The binder covers a mostly helical surface of a DUF7344 domain-containing protein from Halopiger, where a histidine and several nonpolar side chains lie between acidic patches. The binder is a helical minibinder of 71 residues. All structures and binding effects described here are computed, and none is measured.

Target sequence: MSPDDHLFRALSHPYRRHAIAALASTNSMTLRDVSNTVVSRTYGAPLTDVPSDAVTDVYLSLVHVHVPLLEDAGLLEYDPHRERIEAVDLEGAMRLLSVVADDRSPVGSAR

Starting binder sequence: MRRLLSAARLAMTRATSRREERRGRSIERSVEKAGGDRAEIERIYRAVERALEPDEREFVRIIFSALFAAL

Predicted structure:
Amino acid sequence: MSPDDHLFRALSHPYRRHAIAALASTNSMTLRDVSNTVVSRTYGAPLTDVPSDAVTDVYLSLVHVHVPLLEDAGLLEYDPHRERIEAVDLEGAMRLLSVVADDRSPVGSAR
Amino acid sequence: MRRLLSAARLAMTRATSRREERRGRSIERSVEKAGGDRAEIERIYRAVERALEPDEREFVRIIFSALFAAL
């Protein structure tokens, strides 16, 4: 699998795109801060308007599925002891996100 | 708790990639925080399985099958 395929796969999920965009701005965030940002961006609403079960589902999917995938892609490092995520070399990912966003129509679901 | 964590660790030896190793460790940490609460462990399982691509679900199913047998 080529490096471009790894990056395309990393960017194929809205949660991963939101997480990467957040880390590009801040560089270092707690897992909770990343999760809260992803929730707000995904639902297009303040965190307080999102059901607690939905917030929990995003958090669990990030910590167990998406963060390991993004680490494996070389885009972030996660310290589970401190529960802290550090950005790693996001310039290529952000360039691809800007190209993909220009090409992408809104998905058929809410936004 | 010792039996539950032992079951998880044994199942994690089936990992075939670094990604699976990291996922197994993160699941172990969440199960440890949940204690023996079956409802919380089921919630973790459902959220993880739902988020995974079909070809990544087998390892997670092995872990949670072992956990549920030990509960």

Target residues are labelled as such, and all others belong to the binder. In the starting model, binder helix 2 runs past target H64, P68, E71 and D72, while helix 3 lies against target L60 and V65. Each variant is made from and compared with the reference, meaning the best design so far, which is initially the starting sequence.

In the R18→P, L52→A variant, the binder's predicted hold on the target is much weaker. R18 has no stable target contact, whereas L52, in the loop after helix 3, rests on target V65. The variant cannot be placed reliably on the target. Proline may disrupt helix 2 and alanine offers less nonpolar surface, but the two effects are not separated.

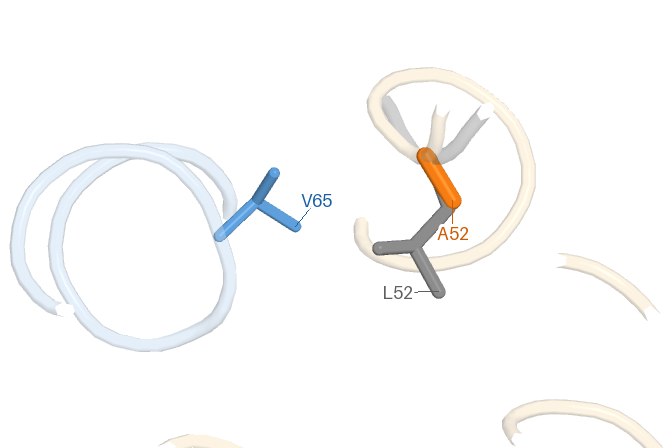
L52→A beside target V65, with the old side chain in gray, the new one in orange and the target residue in blue. The close-ups each come from a single predicted structure, whose polar contacts are dashed; a bond that most other predictions lack is treated as absent in the text.

After V48→A and L52→A, the binder likely binds far more loosely. In the reference, V48 of helix 3 packs against target H64 and L52 against target V65. The variant yields no dependable complex, plausibly because shortening both side chains hollows out the nonpolar centre of the interface.

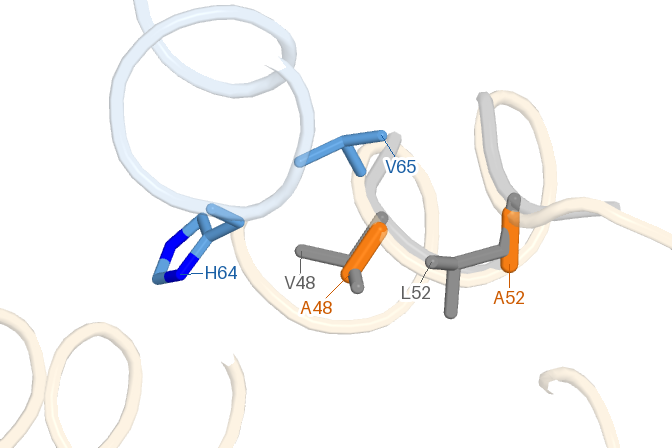
V48→A and L52→A with target H64 and V65.

In the R18→P, I44→F variant, the modelled interaction is greatly weakened. I44 of helix 3 originally touches target L60, and the variant's binding position is uncertain. A phenyl ring may be too bulky here, although a proline in helix 2, unable to donate a backbone hydrogen bond, could also account for the loss.

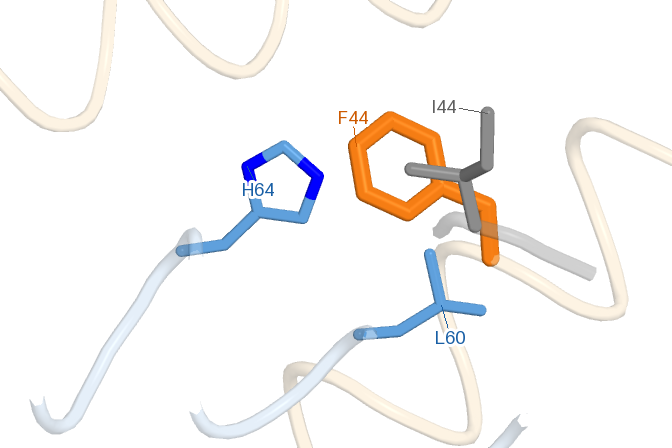
I44→F with target L60 and H64.

For S26→E with R29→I, the predicted outcome is a large loss of affinity. Both sit in helix 2, where S26 hydrogen-bonds to target H64 and R29 lies against target P80. No reliable arrangement emerges for the variant. A long, charged glutamate may not fit where serine does, and isoleucine may not reach the target's loop.

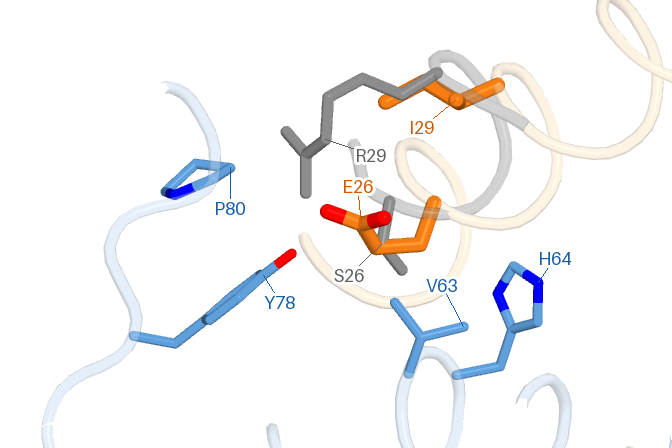
S26→E and R29→I with target V63, H64, Y78 and P80.

The computed result for R23→I with L67→V points to a large drop in affinity. R23 of helix 2 hydrogen-bonds to the backbone of target H64 and V65, which isoleucine's side chain cannot do; it packs against target P68 instead. Nearby contacts shift, with S26 gaining a bond to the backbone of target V63 and I27 leaving target H64. Position 67 in helix 4 has no steady contact either way, so any effect there is presumably indirect.

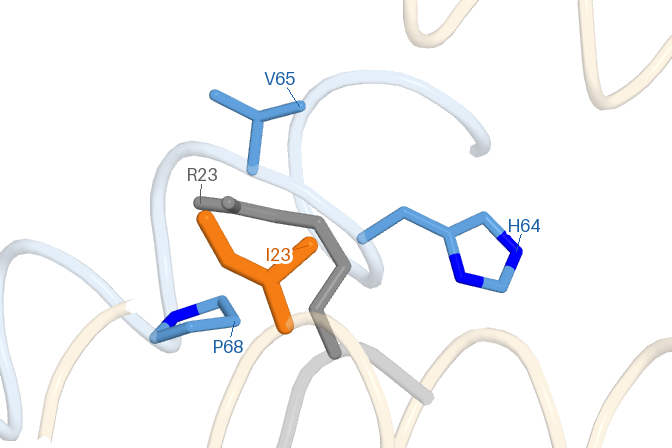
R23→I with target H64, V65 and P68.

Relative to the reference, R23→I with L52→A makes the predicted interaction weaker. I23 again trades backbone hydrogen bonds for packing against target P68, and A52 only grazes target V65. R18 takes over the salt bridge to target D72 from R19. Because this complex remains defined, L52→A alone probably does not explain the uncertain placement of the earlier variants carrying it.

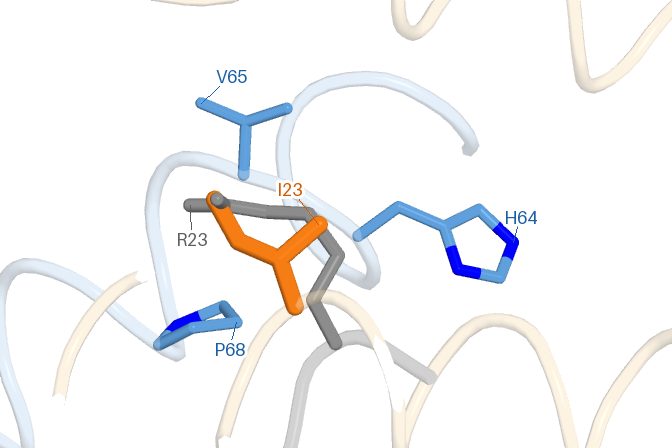
R23→I beside target H64, V65 and P68.

In the R22→F, S30→T variant, the binder's hold is predicted to be much weaker. On helix 2, R22 forms salt bridges with target E71 and D72, and S30 hydrogen-bonds to target H64. The variant has no trustworthy binding geometry. Removing a positive charge from this acidic patch is a likely cause, though threonine's extra methyl group may also interfere.

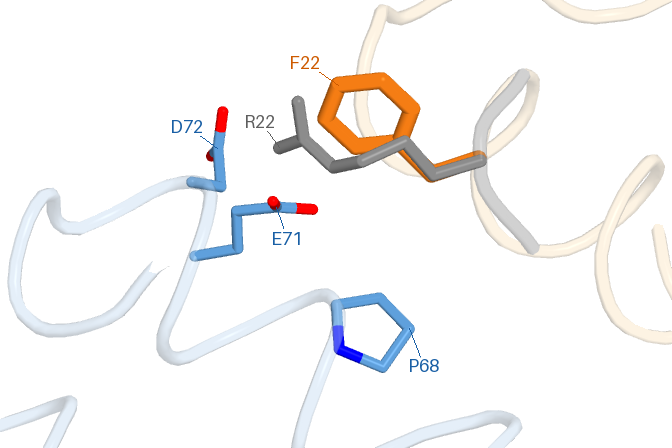
R22→F with target P68, E71 and D72.

After M12→A and R14→E, the binder is expected to bind more loosely. Neither helix 1 position contacts the target steadily, before or after mutation, yet R23 loses its hydrogen bond to the backbone of target V65. The contacts do not explain how the effect travels there.

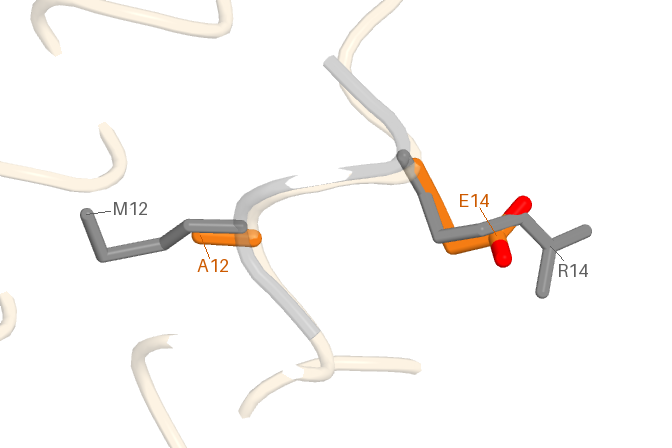
M12→A and R14→E, with no target residue near enough to be drawn.

In the R23→S, A47→V variant, the modelled interaction is strengthened. Serine keeps a hydrogen bond to the backbone of target H64 and also touches target P68. On helix 3, valine extends alanine's contact with target L60 to target D57 and S61. R22 now reaches target P68 and S26 bonds to the backbone of target V63, while the salt bridges of R19 and R50 and the contact of A51 with target S61 disappear. A closer fit seems to outweigh those losses, though neither mutation can be credited alone. Both are carried forward in the new reference.

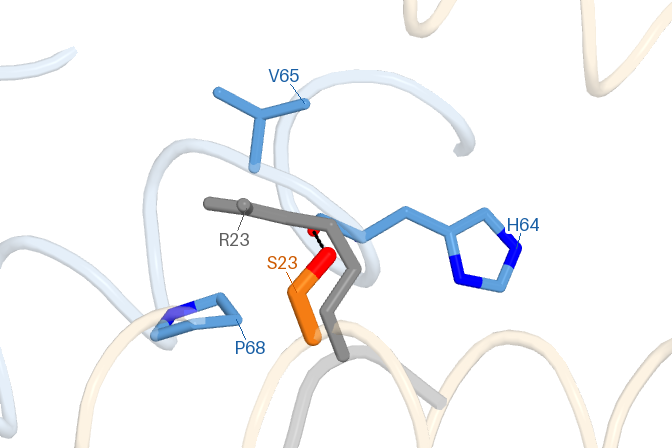
R23→S with target H64, V65 and P68.

For R19→Q with K33→R, both in helix 2, the prediction is a gain of affinity. R19 lies against target P68, L69 and D72; glutamine keeps the latter two and adds a hydrogen bond to target R9. A neutral amide plausibly suits this positive neighbour better than arginine does. R33 gives up the salt bridge of K33 to target E83 and finds no stable partner, so the contacts point to position 19 without isolating it. This variant becomes the reference.

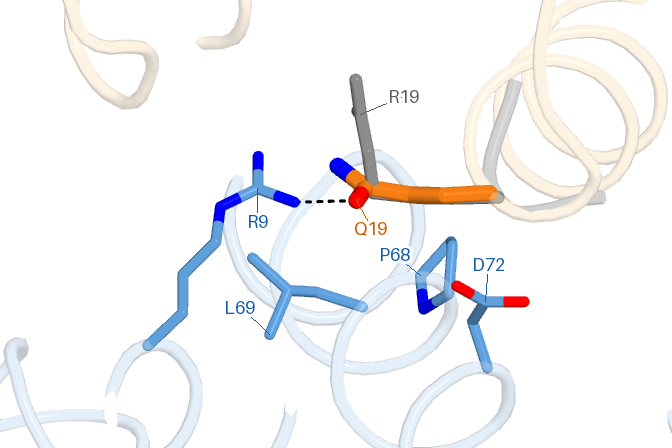
R19→Q with target R9, P68, L69 and D72.

Q19→R with I44→F probably brings a large loss of affinity, according to the model. The reversion removes the glutamine that bonds to target R9, and phenylalanine replaces an isoleucine now packed against target L60 and H64. As with the earlier I44→F variant, no reliable complex results, this time without a proline, which adds to the suspicion that the ring fits poorly.

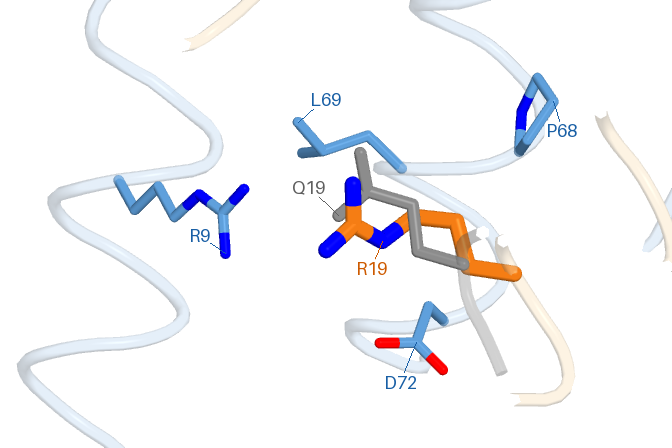
Q19→R with target R9, P68, L69 and D72.

Compared with the reference, S23→I with D55→E weakens the computed interaction. Isoleucine still touches target P68 but forfeits the bond to the backbone of target H64. I27 leaves target H64 and Q19 leaves target D72, which gains a salt bridge from R18. Position 55 in helix 4 makes no lasting contact in either form, so the missing hydroxyl is the likelier cause.

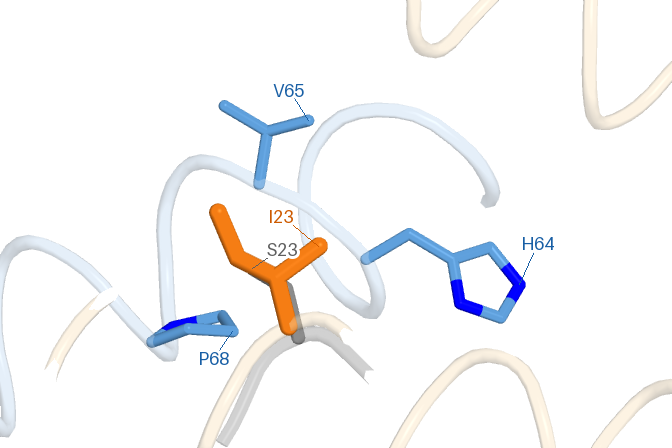
S23→I with target H64, V65 and P68.

In the R18→M, R29→F variant, the predicted hold on the target is far weaker. Position 18 only brushes target D72 as either residue, while F29 loses the contact that R29 makes with target P80. A new salt bridge from R46 to target D57 does not compensate. Flexible arginine may reach the target's loop more easily than a rigid ring, but these modest changes do not fully explain so large a loss.

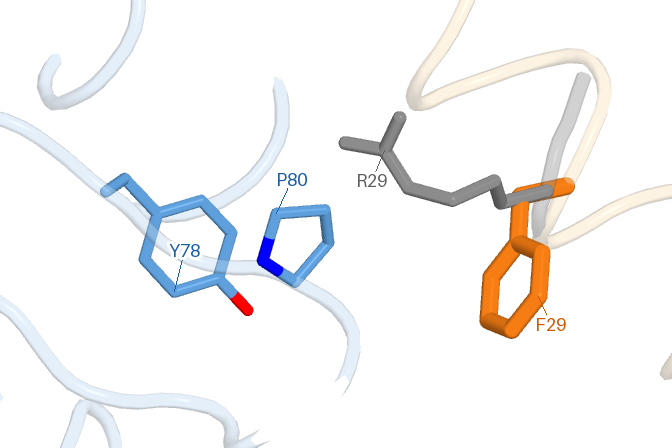
R29→F with target Y78 and P80.

After Q19→R and E20→Q, the binder is expected to bind much more loosely. Arginine still packs against target L69 and D72, but puts a positive charge near target R9 where there was a hydrogen bond. S23 also loses touch with target P68. Position 20 has no steady target contact, so repulsion is the simplest reading, perhaps worsened by removal of the neighbouring negative charge.

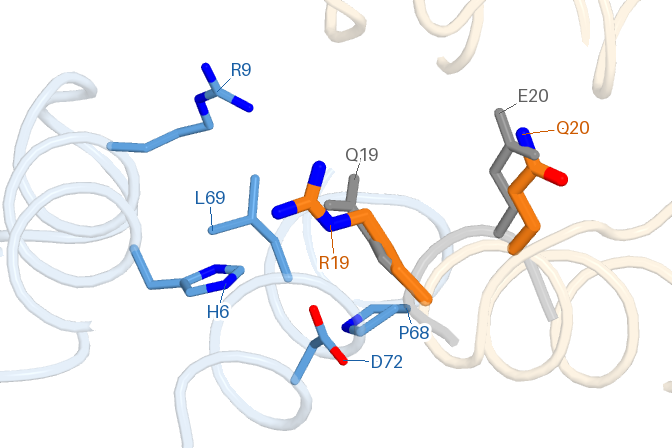
Q19→R and E20→Q with target H6, R9, P68, L69 and D72.

In the S23→I, I44→F variant, the computed interaction is greatly weakened. The mutations remove the hydroxyl that bonds to the backbone of target H64 and enlarge the side chain facing target L60 and H64. The binder cannot be positioned with confidence. Since other I23 variants retain a defined complex, crowding by F44 is a reasonable inference.

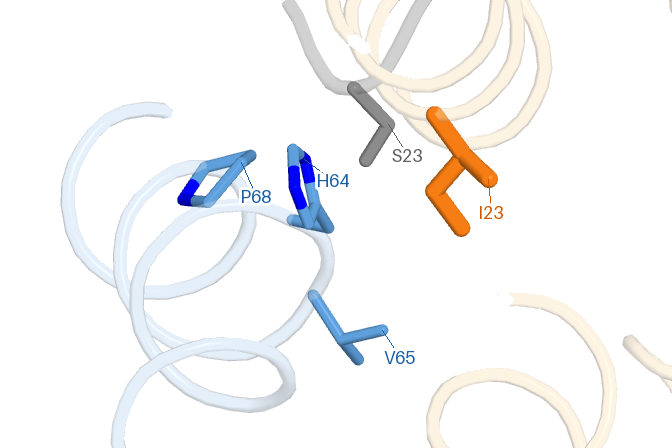
S23→I beside target H64, V65 and P68.

For R22→V with R46→K, a large loss of affinity is predicted. In the reference, R22 lies along target P68 and pairs with target E71 and D72, whereas R46 of helix 3 has no stable partner. The variant's placement is unresolved. Valine has neither the reach nor the charge of arginine, which probably matters more than the conservative change at position 46.

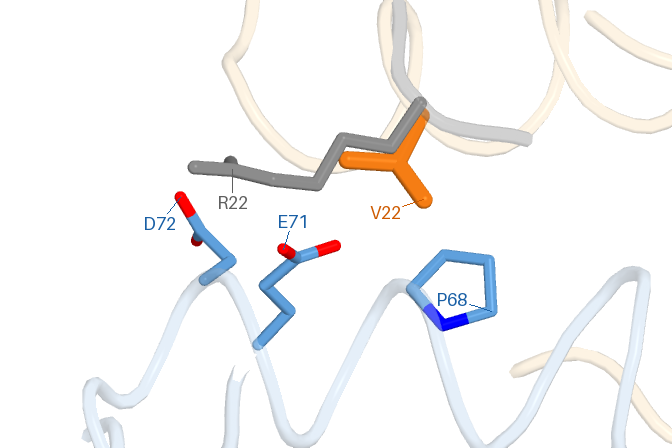
R22→V with target P68, E71 and D72, the variant being superimposed on the reference pose.

The likely reading of R43→K with E56→T is a large fall in predicted affinity. In the reference, R43 of helix 3 forms salt bridges with target D53 and D57 and bonds to the backbone of target D53. Lysine retains only the packing against target T56 and L60, suggesting that charge cannot substitute for the reach and shape of the guanidinium group. On helix 4, T56 scarcely meets target R9, with which E56 forms a salt bridge. I44 also loses target H64, and either mutation could dominate.

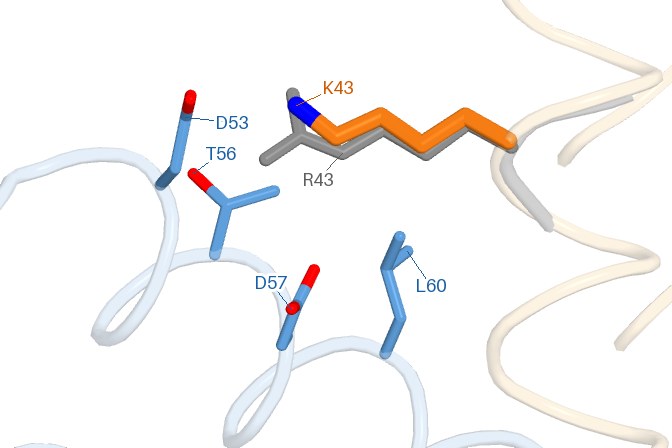
R43→K with target D53, T56, D57 and L60.

Relative to the reference, Q19→R with S23→I makes the modelled interaction much weaker. R19 again sits close to the like charge of target R9, and I23 touches target P68 without bonding to the backbone of target H64. R22 also loses its salt bridge to target D72. Packing at both mutated positions survives, so the cost appears to lie in the polar interactions.

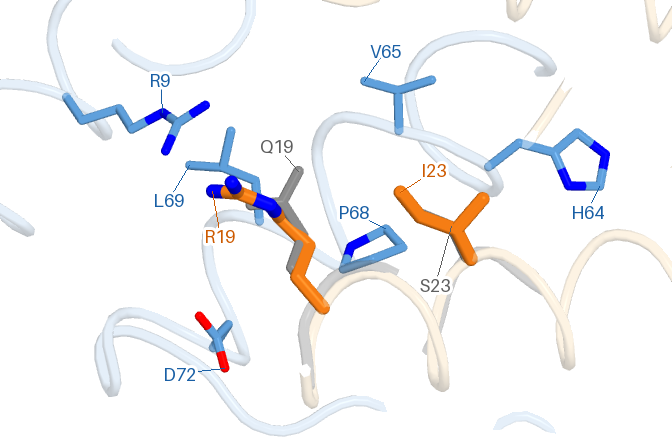
Q19→R and S23→I with target R9, H64, V65, P68, L69 and D72.

The best design overall carries R19→Q, R23→S, K33→R and A47→V. It is predicted to bind far better than the starting design, and its interface is modelled with confidence.

Final binder sequence: MRRLLSAARLAMTRATSRQEERSGRSIERSVERAGGDRAEIERIYRVVERALEPDEREFVRIIFSALFAAL

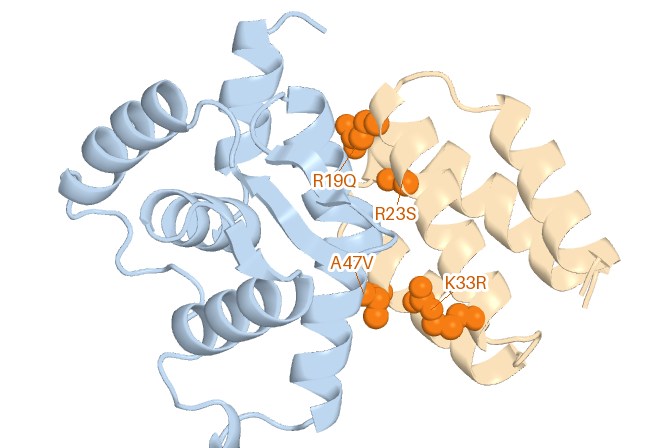
The whole final complex, with the target in pale blue, the binder in pale orange and the side chains that differ from the start as orange spheres.

For this target, the predictions favor a compact aliphatic centre, with I27, I44, V47, V48, A51 and L52 covering target L60, H64 and V65. Beside it they favor small hydrogen-bonding side chains: S23 and S26 reach the backbone of target H64 and V63, respectively, and S26 and S30 bond to the target H64 side chain. At the edges, the preferred pattern pairs R22 with target E71 and D72, R43 with target D53 and D57, and both neutral Q19 and acidic E56 with target R9, while R29 rests on target P80.

The predictions disfavor a positive charge at binder position 19, isoleucine at 23, an aromatic ring at 44, proline within helix 2, joint shortening of V48 and L52, and replacement of the arginines at 22, 29 or 43. Because the mutations come in pairs, these preferences are inferences, best supported where the same substitution recurs with different partners, as at positions 19, 23 and 44.